# Redesigning a Nanobody Interface on a CinA C-Terminal Domain

The target is the CinA C-terminal domain-containing protein from Bacteroidales.

Target sequence: MNSDILHPLCQAIQERMLSRGLTLSTAESCTGGGMAAALTSVDGSSGYFQGGLVAYQNELKERFLGVSEADILRYDVVSRPVAEQMVRGACALFHTHCAIASTGYTGQGNGPIPQGTVWIAWGTGTEVHSVCLRGNEGREANAARAVAAALRHFKLWLEEKDSQCVMP

Starting nanobody, numbered sequentially from its first residue rather than by an antibody scheme: QVQLVESGGALVQPGGSLRLSCAASGFKSTGIIIRWYRQAPGKEREWVAGMYTKKKFISYEDSVKGRFTISRDDARNTVYLQMNSLKPEDTAVYYCNVEGDRSYWGQGTQVTVSS

A model of the two together, with the target as the first chain:
């Protein structure tokens, strides 16, 4: 994990979350807890970060986050619908305003979905955004890229919401 | 060495039936998720049906519901797709996919529905 890249992102997230009294959770699969580790590496993170789930198996996504079994069968576990449900599920499970989620194939692909494909998602229980990361740099690099991208997208989303003054 | 081999594809008239098989060899453990996909000429590969092996949860693409049935024979380590009331739009190469410790794919079997 490259803390030099992640630490400034997490500091910026923390400052905004604390100043607005907002709370955050994570729902991770292929990133293995890397988002939570990065967020909690900044002193004071307990003020906004409630917790995270590493839902590494499909059953845990279904059981704890309410991810649809039918959607996993239809779209694969590495898909936009699953990633977005993981955000909503984390918000509900941890009672947080926001969540960040990841699901992907960092080590081995699945047929039409090549290695390195990772869906990341962020938002609230009612507003969820997602992006698909593509390309394969190897298992460790694929996971590290996903952590950095997820945190960057979340930070930018928070900054956009500040300018609009619409966050609950 | 792990292999999946689809069979049972054929030319059939509209309204007919076929049963596709996907035989697994070299596996020591049962897959967790089993899926069938199909790919028509010039089209993207599309999901047809899927099943969780231990929960016995099954789901189908809307256009095949009531006509296709996915099933499994553990003793033979084989997955089936029973296809009834076949239509010309069901013409495609059909692929089986088994997700276990890794994801495995067969080479496909051709189904052609034509008068």
């Amino acid at each position: 994990m490259n803390s030099d890249i992640l630490h400034p992102l997490c500091q910026a997230i923390q400052e905004r979350m604390l100043s607005r009294g907002l709370t955050l959770s994570t729902a991770e699969s292929c990133t293995g807890g890397g988002m939570a580790a990065a967020l909690t590496s900044v002193d004071g993170s307990s003020g906004y970060f409630q917790g995270g789930l590493v839902a590494y198996q499909n059953e845990l996504k279904e059981r704890f986050l309410g991810v649809s079994e039918a959607d996993i069968l239809r779209y694969d576990v590495v898909s936009r619908p699953v990633a977005e449900q993981m955000v909503r599920g984390a918000c509900a499970l941890f009672h947080t305003h926001c969540a960040i989620a990841s699901t992907g194939y960092t080590g081995q692909g699945n047929g039409p979905i090549p290695q390195g494909t990772v869906w990341i998602a962020w938002g609230t229980g009612t507003e969820v955004h997602s992006v698909c990361l593509r390309g394969n740099e190897g298992r460790e690099a694929n996971a590290a890229r996903a952590v950095a991208a997820a945190l960057r997208h979340f930070k930018l989303w928070l900054e956009e919401k500040d300018s609009q003054c619409v966050m609950p | 060495q792990v292999q999946l081999v689809e069979s049972g594809g054929a030319l059939v008239q509209p309204g007919g039936s076929l049963r596709l098989s996907c035989a697994a060899s070299g596996f020591k453990s049962t897959g967790i998720i089993i899926r069938w996909y199909r790919q028509a000429p010039g089209k993207e590969r599309e999901w047809v049906a899927g099943m969780y092996t231990k929960k016995k949860f099954i789901s189908y693409e809307d256009s095949v519901k009531g006509r296709f049935t996915i099933s499994r024979d553990d003793a033979r380590n084989t997955v089936y797709l029973q296809m009834n009331s076949l239509k010309p739009e069901d013409t495609a190469v059909y692929y089986c996919n088994v997700e276990g410790d890794r994801s495995y794919w067969g080479q496909g079997t051709q189904v052609t529905v034509s008068s």

Every structure and outcome below was computed, not measured, so laboratory binding could turn out differently.

## Trial 1: N97T

The complex formed by the target and the binder bearing N97T was predicted to be about as tight as the one formed by the template, here the starting nanobody. The template therefore stayed as it was.

Asn97 sits in the binder's CDR3, where it hydrogen-bonded to the target's Asn110. Thr97 made no lasting contact, and neighbouring Ser103 lost its own hydrogen bond to Asn110. In partial exchange, the binder's Arg35 formed a salt bridge with the target's Asp76, and Glu99 packed against Asn110. These gains may have offset the losses.

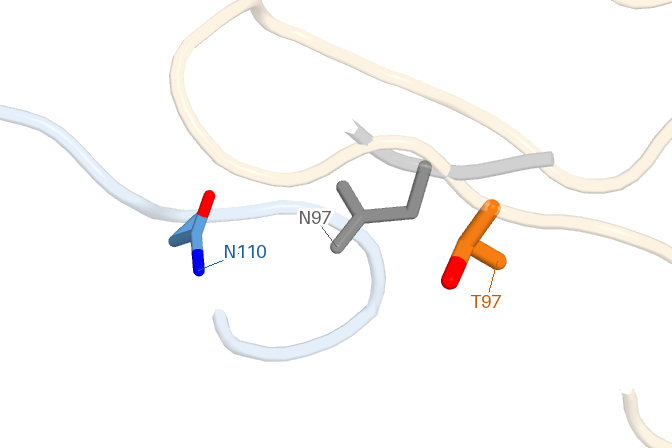
N97T in CDR3, with the old side chain in gray, the new one in orange and the target's Asn110 in blue. These views use one predicted model apiece and draw its polar contacts as dashes; the description keeps to bonds found in a majority of the models.

## Trial 2: M51Y + Y52R

Given M51Y + Y52R, the candidate was expected to fall far short of the template in binding the target. Neither mutation was kept.

Both positions lie in CDR2. Met51 only grazed the target's Leu73, while Tyr52 hydrogen-bonded to Glu62 and packed against Glu69 and Leu73. The model gave no trustworthy placement for either replacement, so the contacts don't explain the drop. An arginine near two glutamates looks sensible on charge alone, but it also gives up the aromatic ring that had rested on Leu73. Because the mutations came together, neither can be singled out.

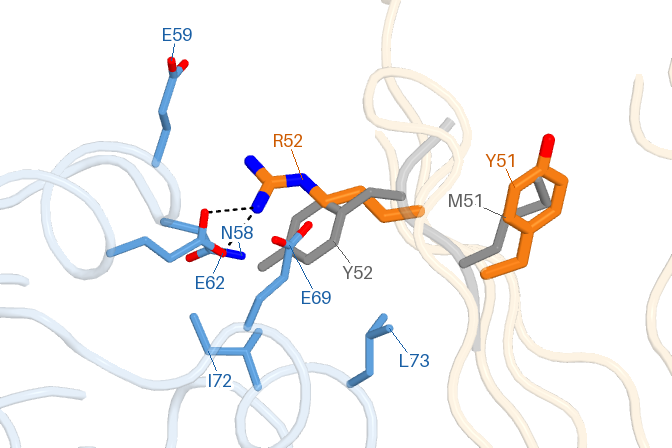
M51Y + Y52R in CDR2, shown with the target's Asn58, Glu59, Glu62, Glu69, Ile72 and Leu73.

## Trial 3: F57W

With F57W in place, the binder appeared, by prediction, to outbind the template. The mutation was carried forward, so the template now had Trp57.

Phe57, in CDR2, had packed against the target's Glu69, Ala70 and Leu73. Trp57 packed instead against Glu59, Glu62, Glu69 and Ile72, and added a hydrogen bond to Glu69. The binder's Lys54 also gained a salt bridge with Glu59. Tyr52 exchanged its hydrogen bond to Glu62 for one to Glu59 and lost its packing on Glu69 and Leu73. A plausible reason for the predicted gain is that tryptophan combines a broad aromatic surface with a polar N–H group, which suits a surface where greasy and acidic residues mix.

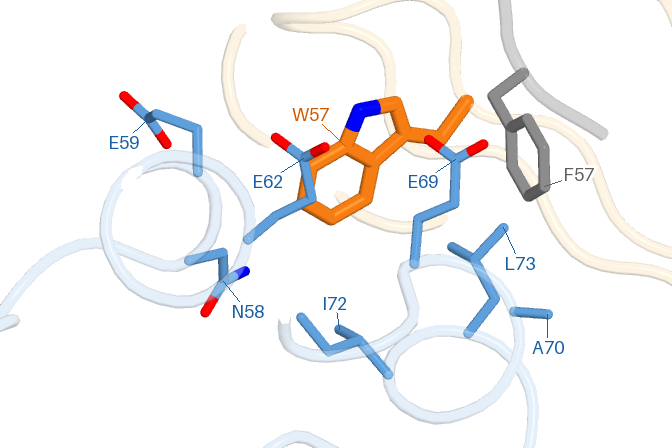
F57W in CDR2, beside the target's Asn58, Glu59, Glu62, Glu69, Ala70, Ile72 and Leu73.

## Trial 4: R102L

For R102L, the predicted affinity call was flat: the candidate ranked about level with the template, which was left unchanged.

Arg102, in CDR3, made only marginal contact with the target's Gln108. Leu102 packed against that residue more fully. The extra contact brought no clear predicted benefit, perhaps because a greasy leucine gains little from a polar glutamine.

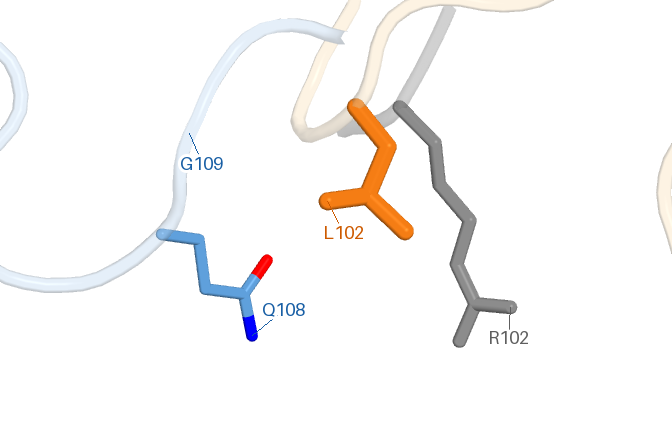
R102L in CDR3, near the target's Gln108 and Gly109.

## Trial 5: I33F + Y52T

I33F + Y52T left the nanobody a stronger binder than the template, according to the prediction. Both mutations were adopted, giving a template with Phe33, Thr52 and Trp57.

Ile33, in CDR1, had packed against the target's Leu73; Phe33 reached Glu69, Ile72 and Leu73. In CDR2, Tyr52 had packed against Asn58 and hydrogen-bonded to Glu59, whereas the smaller Thr52 packed against Glu69 and Leu73. The whole binder also shifted on the target. Its Glu99 gained a hydrogen bond to Asn58, Arg45 packed against Pro112, and Trp57 touched Ala70, while Lys54 lost its contacts with Glu59 and Trp47 its packing on Leu73. The larger greasy surface of Phe33 may have helped, but this trial alone cannot separate the two mutations.

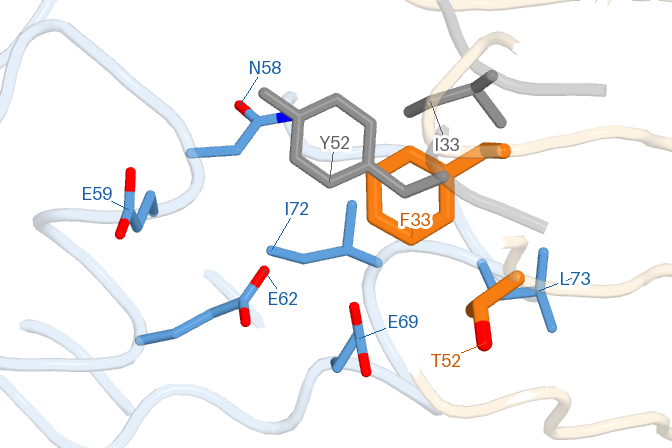
I33F + Y52T, with the target's Asn58, Glu59, Glu62, Glu69, Ile72 and Leu73.

## Trial 6: N97D + S103N

Record for N97D + S103N: the predicted outcome was a large loss of affinity. The template kept Asn97 and Ser103.

Both residues belong to CDR3 and face the target's Asn110. Asn97 touched it only lightly, while Ser103 held it with a hydrogen bond. Neither new side chain could be placed reliably, so there are no new contacts to interpret. One possibility is that asparagine is too large for the spot serine occupied, but the pairing leaves the share of each mutation unknown.

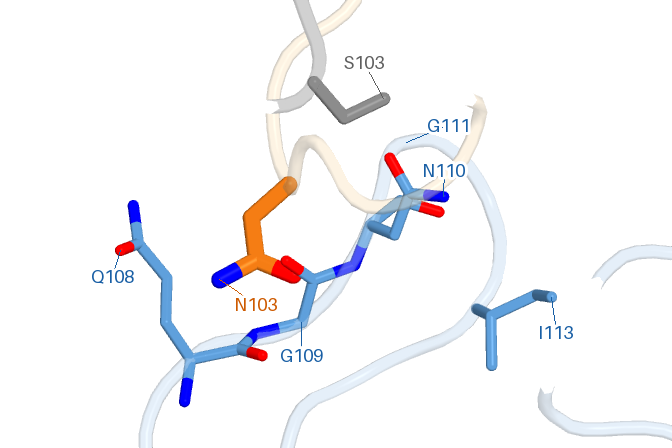
S103N laid onto the earlier design's pose, near the target's Gln108, Gly109, Asn110, Gly111 and Ile113.

## Trial 7: T52R + S103N

The complex formed by the target and the binder bearing T52R + S103N was predicted to be much looser than with the template, which was retained.

Thr52 had packed against the target's Glu69 and Leu73, and Ser103 had hydrogen-bonded to Asn110. The model was unsure where either replacement would sit. Opposite charges should attract Arg52 to the nearby glutamates, so charge alone does not account for the result. The two mutations touch separate parts of the interface, and either or both could be responsible.

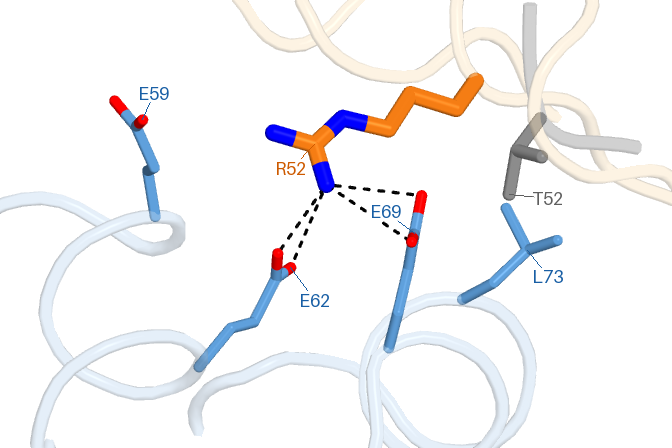
T52R in CDR2, with the target's Glu59, Glu62, Glu69 and Leu73.

## Trial 8: F33I + I34F

Given F33I + I34F, the candidate was expected to fall far short of the template in binding the target. Phe33 and Ile34 stayed.

This pair moved the aromatic ring one place along CDR1. Phe33 had packed against the target's Glu69, Ile72 and Leu73, but Ile33 reached only Leu73. Ile34 had brushed Leu73, and Phe34 found no stable contact at all. Arg35 also lost its packing on Leu73. Lys54 gained a salt bridge with Glu62 and packing on Glu69, which evidently did not compensate in the prediction. The likely lesson is that the ring was useful at 33 and had nothing to rest on at 34.

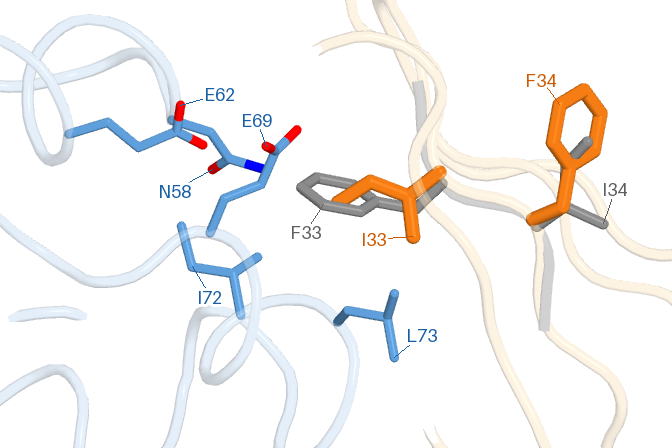
F33I + I34F in CDR1, facing the target's Asn58, Glu62, Glu69, Ile72 and Leu73.

## Trial 9: T52N + S103H

With T52N + S103H in place, the binder appeared, by prediction, to underperform the template badly. The template did not change.

Asn52 replaced threonine's packing on the target's Glu69 and Leu73 with a hydrogen bond to Glu69. His103 gave up serine's hydrogen bond to Asn110, packed against that residue instead, and hydrogen-bonded to Asp76 and Tyr105. Lys55 added a salt bridge with Glu62. On paper the polar contacts increased, yet the predicted ranking fell, so counting them would mislead. Lost packing on Leu73 may be part of the reason.

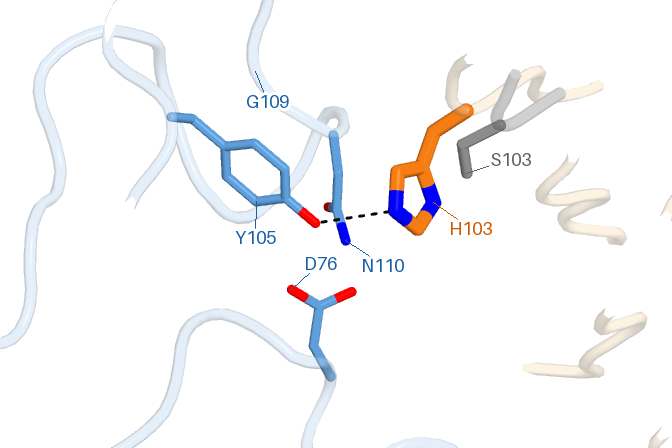
S103H in CDR3, among the target's Asp76, Tyr105, Gly109 and Asn110.

## Trial 10: I32W + R35G

For I32W + R35G, the predicted affinity call was sharply down relative to the template, and neither mutation was accepted.

Both lie in CDR1. Ile32 had merely skimmed the target's Glu69, but Arg35 used its side chain to hydrogen-bond to the backbone of Ile72 and Leu73, and also packed against Leu73. Neither replacement had a dependable position in the model. Glycine has no side chain with which to replace those arginine contacts, a probable contributor, although bulky Trp32 could also have done harm.

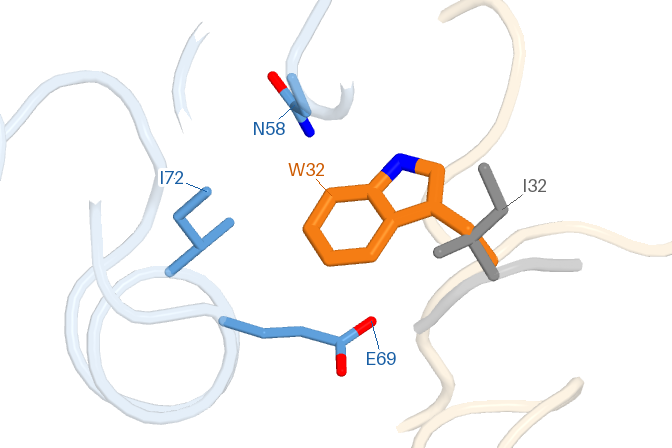
I32W laid onto the earlier design's pose, near the target's Asn58, Glu69 and Ile72.

## Trial 11: R35V + K55T

R35V + K55T left the nanobody a much weaker binder than the template, as predicted by the model. Arg35 and Lys55 were retained.

Arg35 held the target's Ile72 and Leu73 as before. Lys55, in CDR2, packed against Glu69 and formed a salt bridge with it. The modelled positions of Val35 and Thr55 were too uncertain to read. Valine cannot hydrogen-bond through its side chain, and threonine carries no charge to pair with Glu69, so either change could plausibly have lowered the predicted affinity.

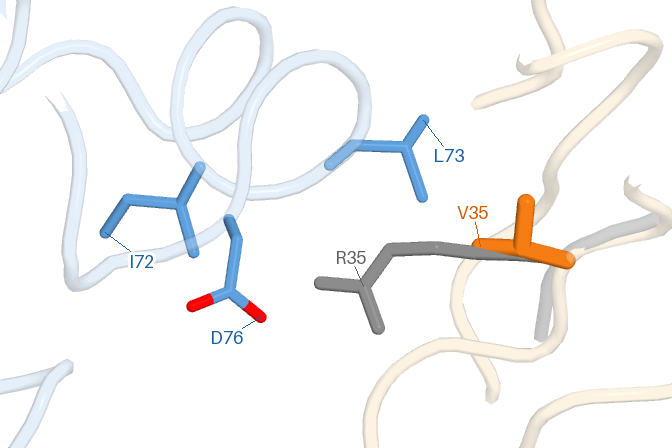
R35V laid onto the earlier design's pose, with the target's Ile72, Leu73 and Asp76.

## Trial 12: E99Y

Record for E99Y: the predicted outcome was a large loss of affinity against the template, which kept Glu99.

Glu99, in CDR3, hydrogen-bonded to the target's Asn58, despite sitting near the like-charged Asp76. Tyr99 instead packed against Val77 and hydrogen-bonded to Tyr105. Meanwhile, Arg35 let go of the backbone of Ile72 and Leu73 and formed a salt bridge with Asp76. Removing the negative charge at 99 eased one repulsion, but the bulkier tyrosine probably disturbed a set of contacts that worked together.

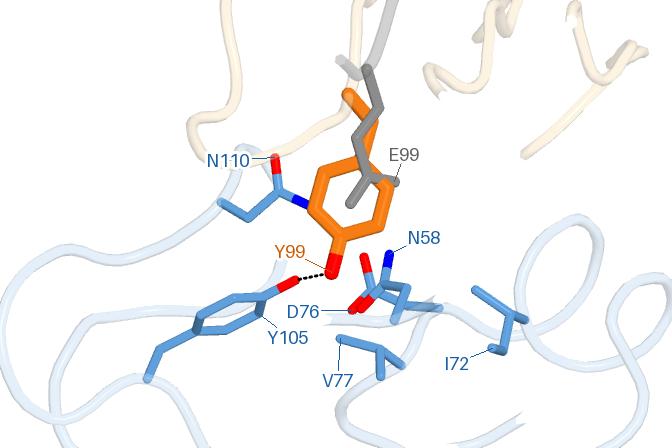
E99Y in CDR3, with the target's Asn58, Ile72, Asp76, Val77, Tyr105 and Asn110.

## Trial 13: G50E

The complex formed by the target and the binder bearing G50E was predicted to be much looser than with the template. Gly50 remained.

Gly50, at the start of CDR2, lay close to the target's Leu73 with only slight contact. Glu50 had no well-defined place in the model. The likeliest problem is that a large, charged side chain was added where there had been none, next to a greasy leucine.

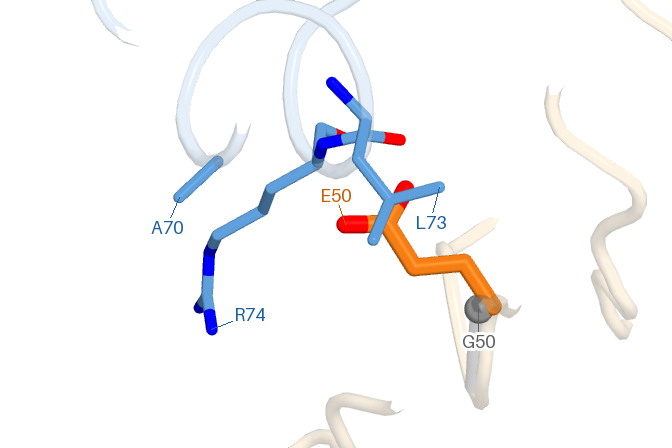
G50E laid onto the earlier design's pose, near the target's Ala70, Leu73 and Arg74.

## Trial 14: F33I

Given F33I, the candidate was expected to fall far short of the template in binding the target. Phe33 was kept.

This single mutation tested position 33 by itself. Ile33 still packed against the target's Ile72 and Leu73 but lost Glu69, while Lys54 gained a salt bridge with Glu62. The smaller, non-aromatic side chain probably covered less of the surface. With Thr52 and Trp57 present, then, the prediction strongly favored phenylalanine over isoleucine.

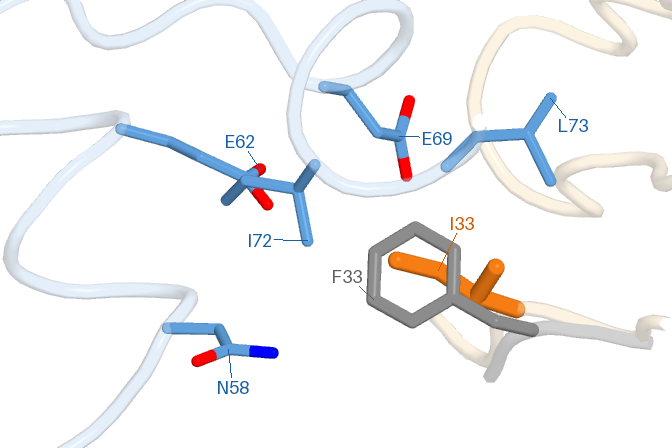
F33I in CDR1, beside the target's Asn58, Glu62, Glu69, Ile72 and Leu73.

## Trial 15: M51I + S103T

With M51I + S103T in place, the binder appeared, by prediction, to underperform the template by a wide margin. Met51 and Ser103 stayed.

Met51 had only a faint contact with the target's Leu73, and Ser103 hydrogen-bonded to Asn110. The model could not position either new residue with confidence. Threonine keeps serine's hydroxyl but adds a methyl group, so a tight fit at 103 is one possible explanation. The contacts cannot confirm it, nor can they rule out Ile51.

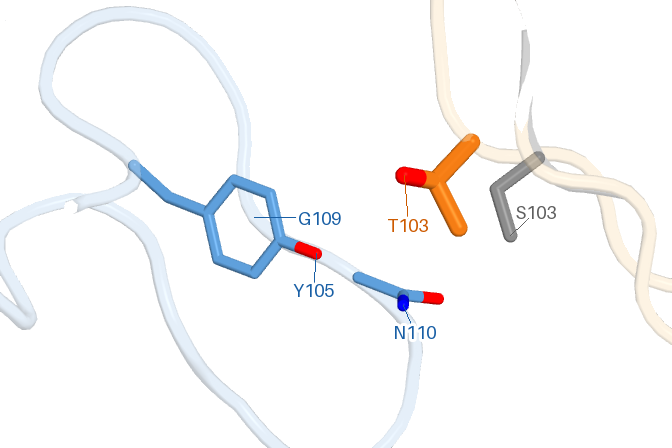
S103T in CDR3, close to the target's Tyr105, Gly109 and Asn110.

## Trial 16: R35Y + K55E

For R35Y + K55E, the predicted affinity call was again sharply down, and the template was left alone.

Arg35 had hydrogen-bonded to the backbone of the target's Ile72 and Leu73, and Lys55 had paired with Glu69. No reliable position emerged for either Tyr35 or Glu55. Glu55 would put a negative charge where lysine had faced a negative glutamate, so repulsion is a reasonable suspicion, but the loss of Arg35 may matter as much.

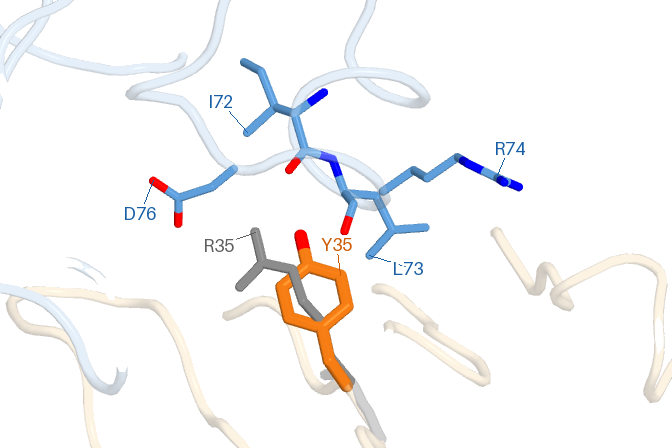
R35Y laid onto the earlier design's pose, with the target's Ile72, Leu73, Arg74 and Asp76.

## Trial 17: K55S + W57F

K55S + W57F left the nanobody a stronger binder than the template, again by prediction. Both mutations were carried forward.

Lys55 had packed against the target's Glu69 and formed a salt bridge with it; Ser55 kept a hydrogen bond to the same residue. Trp57 had packed against Glu69 and Ala70, whereas Phe57 packed against Ala70 and Leu73. Position 57 thus returned to its original residue, in a binder that had since changed around it. Phenylalanine's fully greasy ring may suit Ala70 and Leu73 better in this setting, but the predicted gain belongs to the pair.

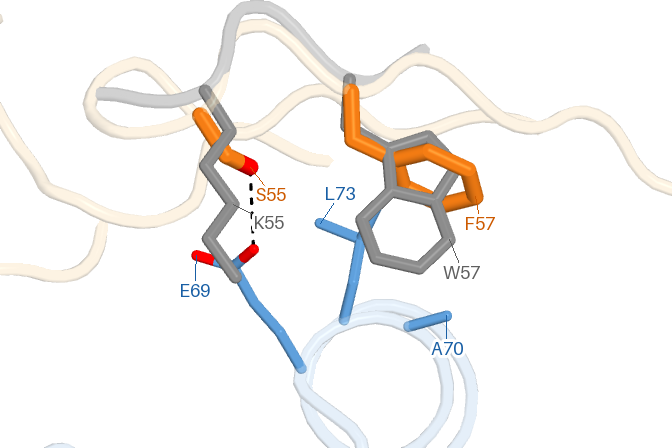
K55S + W57F in CDR2, with the target's Glu69, Ala70 and Leu73.

## The resulting design

The best design was the one from Trial 17. It differs from the starting nanobody by I33F, Y52T and K55S, and was predicted to bind far better, with a confidently modelled interface.

Final sequence: QVQLVESGGALVQPGGSLRLSCAASGFKSTGIFIRWYRQAPGKEREWVAGMTTKSKFISYEDSVKGRFTISRDDARNTVYLQMNSLKPEDTAVYYCNVEGDRSYWGQGTQVTVSS

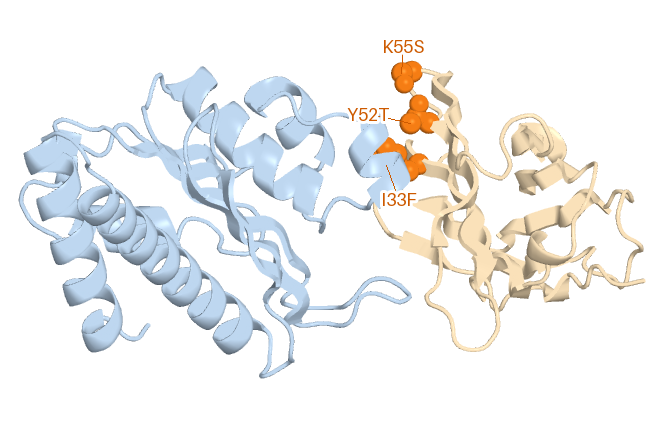
The whole final complex, with the target in pale blue, the binder in pale orange and the side chains that differ from the start as orange spheres.

## What this target wants from a binder

The predictions favor greasy, well-fitted contact with the target's Ala70, Ile72 and Leu73. Phe33 has the clearest support, since changing it alone to isoleucine brought a large predicted loss. Position 57 wants an aromatic, but whether tryptophan or phenylalanine is better seems to depend on its neighbours. At 52, compact threonine did well, while arginine and asparagine appeared only in poor pairs.

Polar groups are best placed precisely. Arg35 reaches the backbone of Ile72 and Leu73, and every pair that replaced it fared far worse. Glu99 should stay, on the evidence of one tyrosine swap. Ser103 bonds to Asn110, and asparagine, histidine and threonine there all came in losing pairs. At 55, serine's hydrogen bond to Glu69 sufficed, so a positive charge is not essential.

Avoid a bulky charge at Gly50, and don't read a larger number of polar contacts as a sign of better predicted affinity. Positions 97 and 102 look more forgiving: N97T and R102L changed little, though both were tried on earlier templates, and N97D appeared only in a losing pair.